Nanobody design against a Myxococcus SCP2 domain-containing protein

The starting design was a 113-residue nanobody (VHH) that set all three CDRs against a largely helical patch of its target, an SCP2 domain-containing protein from Myxococcus.

Starting design: DVQLQASGGGSVQAGGSLRLSCVASQNIRKFWLLGWYRQVPGSQRERVALIMFDSTSYAGSVEGRFTISRDNAKNSIYLQMNNLKPEDSAVYYCRAKGSGSYWGQGTQVTVSS

Target, possibly one domain of the full protein: MSNTLATITPEHWARILSTVFGQVSQEPLCRPILASIGRIRFQLLLKDRPELSYWEEYLGDKVVPHLGIAEEFHVQAETTFAVFTGTLLRTLSLMEAAADEAYEIRGDTEALMRCANLLPYVMVTFSRVVGTELPPEQERRS

This is the structural model for those sequences.
Amino acid sequence: MSNTLATITPEHWARILSTVFGQVSQEPLCRPILASIGRIRFQLLLKDRPELSYWEEYLGDKVVPHLGIAEEFHVQAETTFAVFTGTLLRTLSLMEAAADEAYEIRGDTEALMRCANLLPYVMVTFSRVVGTELPPEQERRS
Amino acid sequence: DVQLQASGGGSVQAGGSLRLSCVASQNIRKFWLLGWYRQVPGSQRERVALIMFDSTSYAGSVEGRFTISRDNAKNSIYLQMNNLKPEDSAVYYCRAKGSGSYWGQGTQVTVSS
């Protein structure tokens, strides 16, 4: 259905998110990090692709993504889909994107910093899953 | 609403050291991005050093010579500048970003040959 991140459907995006966070939740090195994060709702608002906005439900032993907008959150990051996926794929520097006002953060800064400890694992897993499900165009037959 | 006060600039010979300080009027734990920037007249303000969460980043021209740090108890951000060069001469500005982005007034660093 979807051939690139730029054209991804909400349904395919949700499947990618479920796969990524499912794998992160099963990674033994992530278990103490998830325990330290505790119970947090982290919302991602994707202002240019609002249909792809989602929130992460941290439960102490796992993290579960939910497509859509949460009624309540502890911390919210607002950005564009291109910046968000670019930073997860490490094709854009998160530090520079943040410095250039590409991210707007609201809420519990302590929760944000605890969630950030998981980020290297999310980035690696996201890159792997996207590379498998959305391989470079020259390698595709569709 | 958030005040940042930079200090510690001055004149120094090449090869010398300076330590810049920046004191915030609010708890710096509320800021997820902290940094130092510099600017020479006629140029754009450039990044020197950043702290984001537990990570730091440095401009290539200062890496290995400058160190950014924070002291939450003193609501302060520091820039230790070692082995200073004339091209480090600039006005240095501290920055703190939370729900908004805030800048200090700047402190002049002048490095003579």
């Amino acid at each position: 259905m979807s051939n690139t991140l730029a054209t991804i459907t909400p349904e395919h995006w949700a499947r990618i998110l479920s796969t990524v966070f499912g794998q992160v939740s099963q990674e033994p090195l992530c278990r103490p990090i998830l325990a330290s994060i505790g119970r947090i709702r982290f919302q991602l608002l994707l202002k240019d692709r609002p249909e792809l906005s989602y929130w992460e439900e941290y439960l102490g032993d796992k993290v579960v993504p939910h497509l859509g907008i949460a009624e309540e959150f502890h911390v919210q990051a607002e950005t564009t889909f291109a910046v968000f996926t670019g930073t997860l794929l490490r094709t854009l520097s998160l530090m520079e994107a943040a410095a250039d006002e590409a991210y707007e953060i609201r809420g519990d800064t302590e929760a944000l910093m605890r969630c950030a400890n998981l980020l290297p694992y999310v980035m690696v897993t996201f890159s792997r899953v996207v590379g498998t499900e959305l391989p470079p165009e020259q390698e595709r037959r569709s | 609403d958030v005040q940042l006060q930079a200090s510690g600039g001055g004149s120094v010979q090449a090869g010398g050291s300076l330590r810049l300080s920046c004191v915030a009027s609010q708890n710096i734990r509320k800021f997820w991005l902290l940094g130092w920037y510099r600017q020479v007249p006629g140029s754009q303000r450039e990044r020197v050093a950043l702290i984001m969460f537990d990570s730091t980043s440095y401009a290539g021209s200062v890496e290995g010579r400058f160190t950014i740090s924070r002291d939450n108890a003193k609501n302060s951000i520091y820039l230790q500048m070692n082995n200073l060069k004339p091209e480090d001469s600039a006005v240095y500005y501290c920055r703190a970003k939370g729900s908004g982005s805030y800048w200090g007034q700047g402190t002049q660093v002048t490095v003579s040959s």

The middle of the interface was hydrophobic. Binder L50, M52 and S57 gathered around target M95, and binder L33 rested on target A99. Binder W32 lay against target A98, I105 and L112, while binder F53 covered target L112, M113 and A116. Alongside, binder R47 formed a salt bridge with target D100, and binder R95 and K97 did so with target E101. All structures and binding outcomes here are predictions, with no measured affinities behind them.

The first candidate, I51->P/S55->H, was strongly disfavored by the calculation. Both original CDR2 residues had only grazed target M95, and the variant could not be placed reliably. With so little direct contact at stake, distortion of the backbone by proline is a plausible cause.

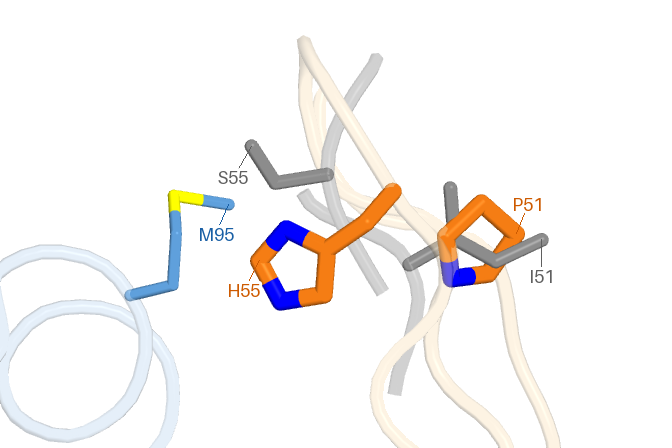
Swaps I51->P/S55->H near target M95, with old side chains in gray, new ones in orange and target residues in blue. Each close-up shows one of several predicted models, with close polar atoms joined by dashes; the text counts only contacts that most of the models share.

I51->P/F53->L was also a far poorer predicted binder than the start. No dependable binding mode emerged. Proline may again have strained CDR2, but the aromatic ring covering target L112, M113 and A116 was removed at the same time.

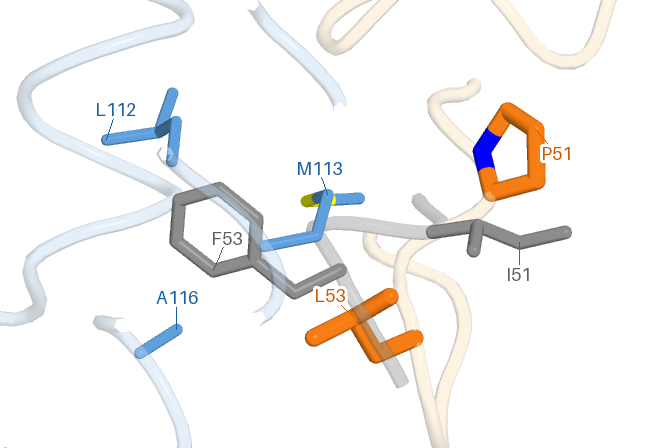
Swaps I51->P/F53->L with target L112, M113 and A116.

L33->G/I51->V was predicted to destabilize the complex severely. Glycine removed the side chain that had rested on target A99, and the binder's position became uncertain. A gap in the hydrophobic center seems a likelier cause than the conservative valine swap, though neither was tested alone.

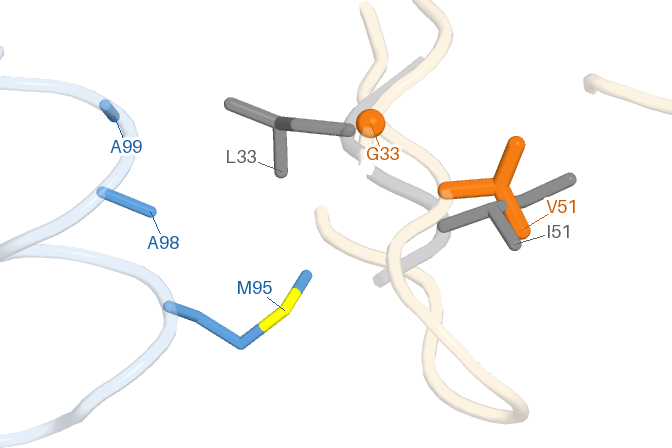
Swaps L33->G/I51->V with target M95, A98 and A99.

With F53->Y/R95->L, the modelled interface deteriorated. Tyrosine stayed on target M113 and A116 and hydrogen-bonded to the M113 backbone, but left target L112. Leucine made no lasting contact, whereas binder R95 had both paired with target E101 and bonded to the backbone of target A99. Losing that polar anchor probably contributed.

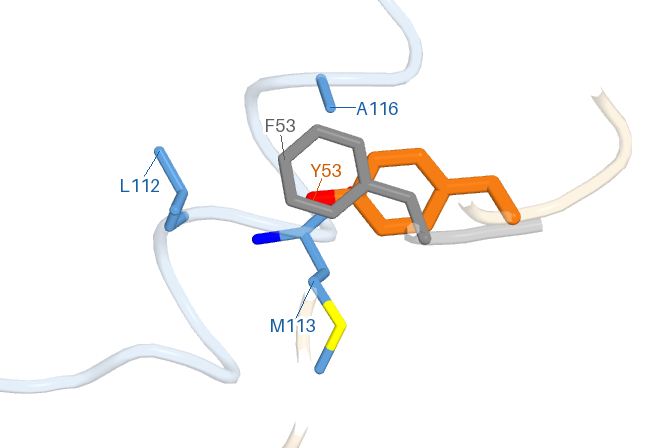
Swap F53->Y with target L112, M113 and A116.

L33->D/S57->T was predicted to be highly deleterious. The old side chains had touched target A99 and M95, respectively, and no trustworthy arrangement was found for the new ones. Aspartate would bring a negative charge into a nonpolar spot near target D100 and E101, which is likely to be costly.

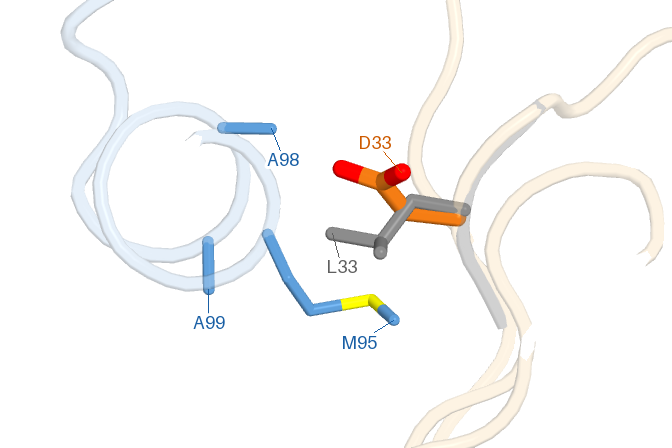
Swap L33->D, with the variant laid onto the earlier design's pose, beside target M95, A98 and A99.

K30->T/L50->I came out about neutral in the calculation, so the start remained the best design so far. Isoleucine kept contact with target M95 and reached A99, and binder Y37 gained a hydrogen bond to the target A99 backbone. Binder position 30, however, lost its backbone hydrogen bond to target T109. The gains and the loss may have cancelled.

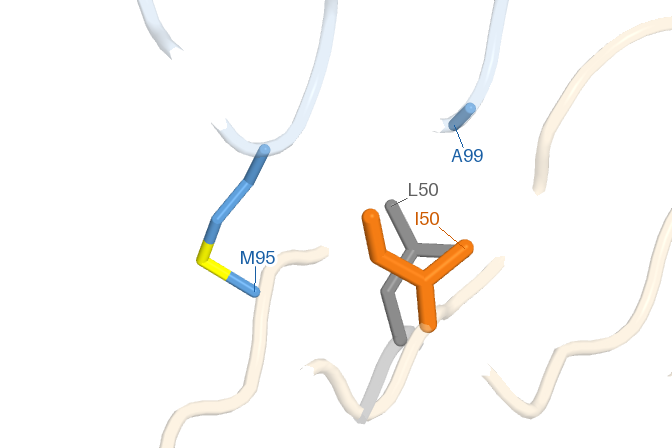
Swap L50->I with target M95 and A99.

S57->K/K97->R was predicted to stabilize the complex and became the best design so far. Binder K57 still lay against target M95 and added a salt bridge to E96. Binder R97 kept the hydrogen bonds to the backbone of target A98 and Y103, although the salt bridge to target E101 gave way to simple packing. Binder S99 also bonded to the target G107 backbone. The new charge pair is an appealing explanation, but the two swaps share the credit.

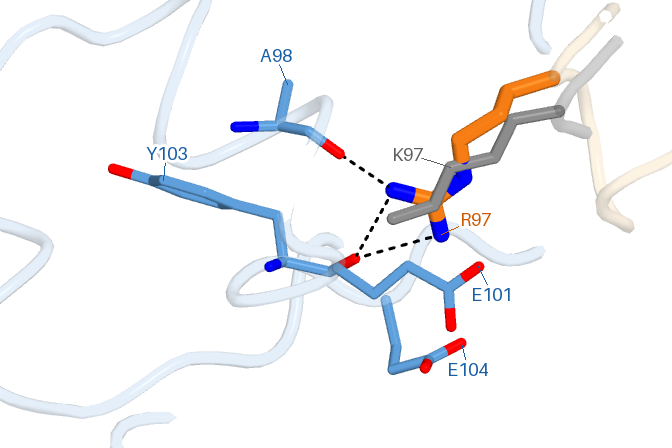
Swap K97->R with target A98, E101, Y103 and E104.

On that new background, L50->H/S101->F made a much poorer predicted binder. It had no well-defined placement. Polar histidine replaced a leucine suited to target M95, and bulky phenylalanine could not supply serine's hydrogen bond to target E101, so either mismatch could have been responsible.

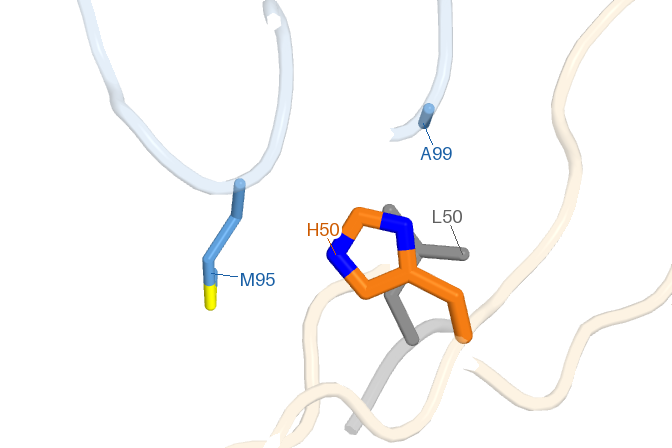
Swap L50->H with target M95 and A99.

The calculation disfavored L33->I/F53->G. Isoleucine spread across target M95, A98 and A99, but glycine gave up the ring's hold on target L112 and A116 and scarcely reached M113. The salt bridge from binder K57 to target E96 and the hydrogen bond from binder S101 to target E101 also disappeared. Wider packing in the center apparently could not cover these losses.

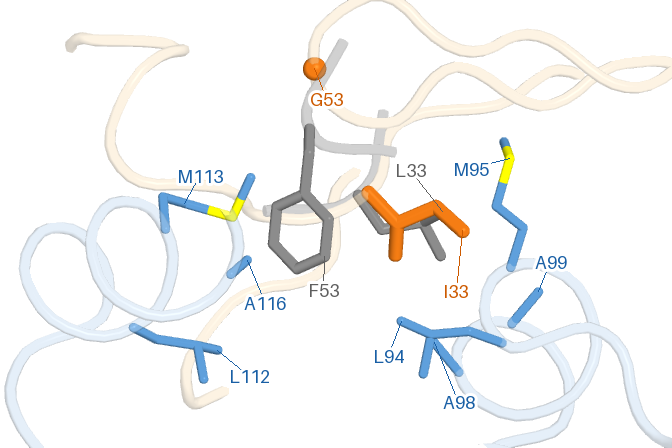
Swaps L33->I/F53->G with target L94, M95, A98, A99, L112, M113 and A116.

With F53->W/G98->Y, the modelled interface improved, and both swaps were carried forward. Tryptophan covered target L112, M113 and A116 with a larger ring, while tyrosine settled against target T109, which glycine had merely brushed. Binder R29 gained a salt bridge to target E110, and binder L33 and L50 reached target A98 and A99, respectively. These gains seem to have outweighed binder W32 leaving target T109 and M113, and binder S99 losing its bond to target G107.

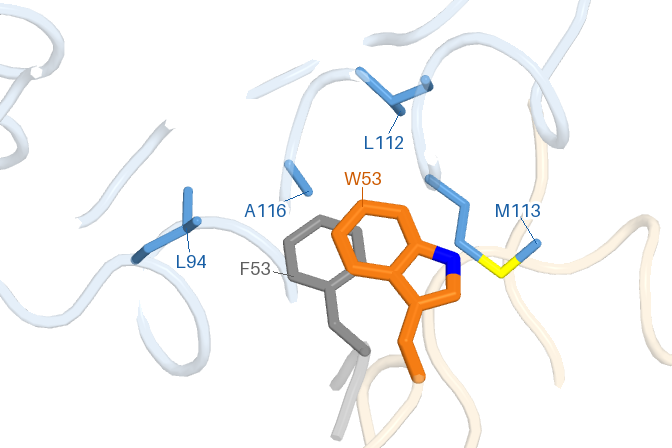
Swap F53->W with target L94, L112, M113 and A116.

W32->F/W53->F was predicted to be roughly neutral and was not kept. Binder F53 touched the same residues as tryptophan had, while binder F32 held target I105 but let go of A98 and L112. Smaller aromatic rings thus appeared adequate at these two positions.

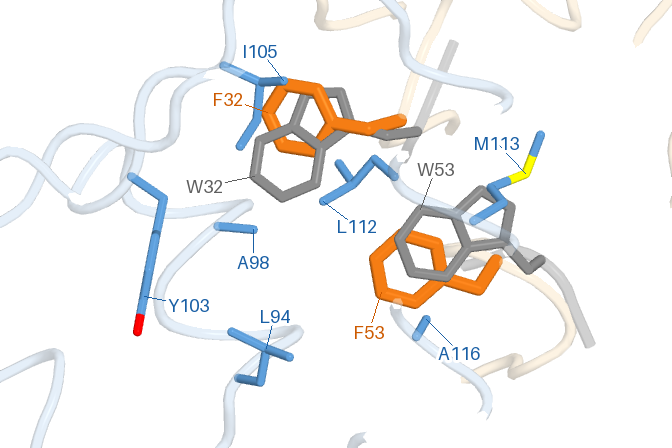
Swaps W32->F/W53->F with target L94, A98, Y103, I105, L112, M113 and A116.

W32->F/Y98->G likewise left predicted binding about where it was, and the best design so far stood. Here binder F32 lay on target I105, L112 and M113. Glycine gave up tyrosine's packing on target T109, and the bridge from binder R29 to target E110 was lost. The contacts do not clearly explain why this cost so little.

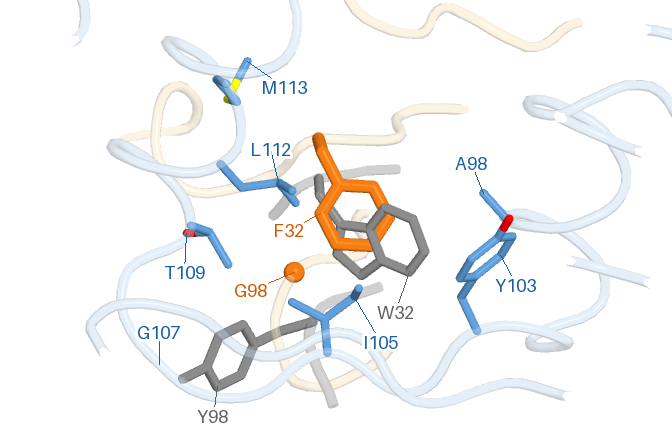
Swaps W32->F/Y98->G with target A98, Y103, I105, G107, T109, L112 and M113.

W32->R/R97->S was predicted to destabilize the complex greatly. No convincing bound geometry was obtained. Arginine would place a charge against nonpolar target A98, I105 and L112, and serine is probably too short to reach target E101 and the Y103 backbone as binder R97 had.

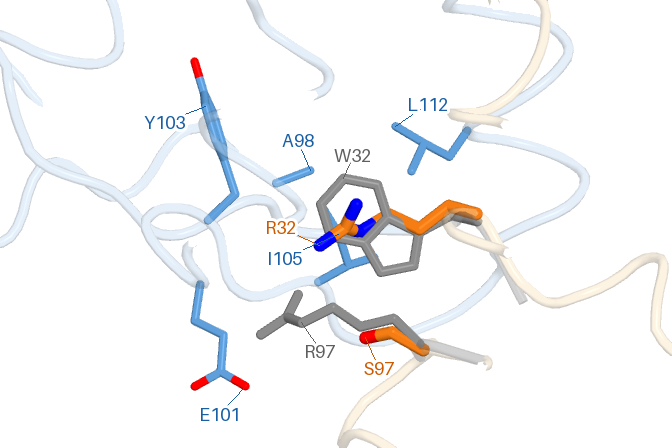
Swaps W32->R/R97->S, with the variant laid onto the earlier design's pose, beside target A98, E101, Y103, I105 and L112.

After R29->P/Y98->F, the modelled interface deteriorated sharply. Binder F98 met target I105, T109 and L112, and proline touched target M113, but the salt bridge to target E110 was gone. Binder K30 also lost its backbone bond to target T109, and binder W32 came off target A98 and I105. This pattern suggests that CDR1 had shifted, perhaps because of the proline, and that new hydrophobic contacts did not make up for it.

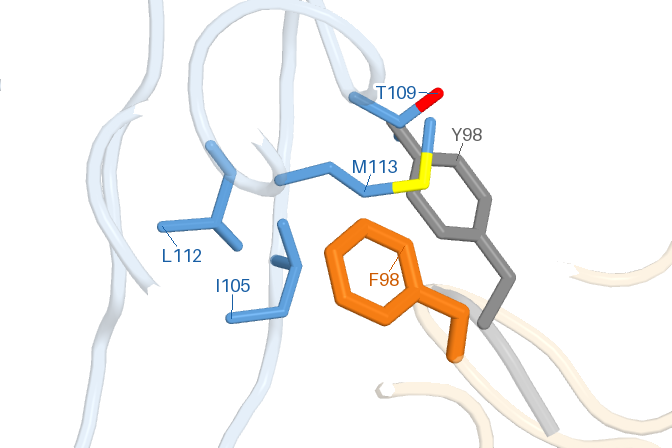
Swap Y98->F, with the old binder laid onto the new pose, beside target I105, T109, L112 and M113.

W32->F/S99->N was favored by the calculation and was kept. Binder F32 sat on target A98 and I105. Where serine had only skimmed the target strand, binder N99 and its neighbor G100 now made backbone hydrogen bonds to target E104. Binder Y98 also reached target R106, and binder R29 added a backbone bond to target T109. Since the other candidates with W32->F were neutral, closer pairing of CDR3 with the strand is a reasonable explanation, though S99->N was never tested alone.

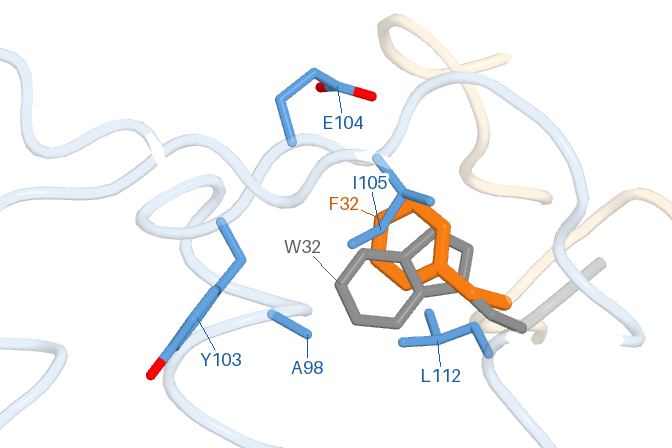
Swap W32->F with target A98, Y103, E104, I105 and L112.

That candidate was the best overall, carrying W32->F/F53->W/S57->K/K97->R/G98->Y/S99->N. It was a far better predicted binder than the start, and its interface was modelled with confidence.

Final design: DVQLQASGGGSVQAGGSLRLSCVASQNIRKFFLLGWYRQVPGSQRERVALIMWDSTKYAGSVEGRFTISRDNAKNSIYLQMNNLKPEDSAVYYCRARYNGSYWGQGTQVTVSS

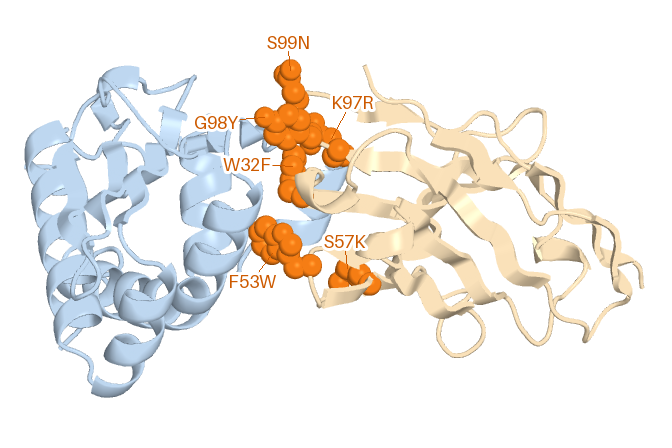
The whole final complex, with the target in pale blue, the binder in pale orange and the side chains that differ from the start as orange spheres.

Against this target, the predictions favored a hydrophobic center with aromatic rings beside it. Binder L33, L50 and M52 covered the target helix from L94 to A99. Phenylalanine or tryptophan suited both binder position 32, against target I105, and binder position 53, over target L112, M113 and A116.

Around that center, they favored long, positively charged side chains facing the target's acids: binder R29, R47, K57, R95 and R97 paired with target E110, D100, E96, E101 and E104, respectively. In the best design, CDR3 also followed the target strand, with binder Y98 packing along it and binder N99 and G100 making backbone hydrogen bonds, while binder S101 bonded to target E101.

The disfavored candidates carried proline at binder position 29 or 51, charged or polar groups at 32, 33 or 50, glycine at 33 or 53, or side chains at 95, 97 or 101 poorly suited to the existing polar contacts. These are the changes to avoid, bearing in mind that every swap came with a partner and its individual effect is inferred.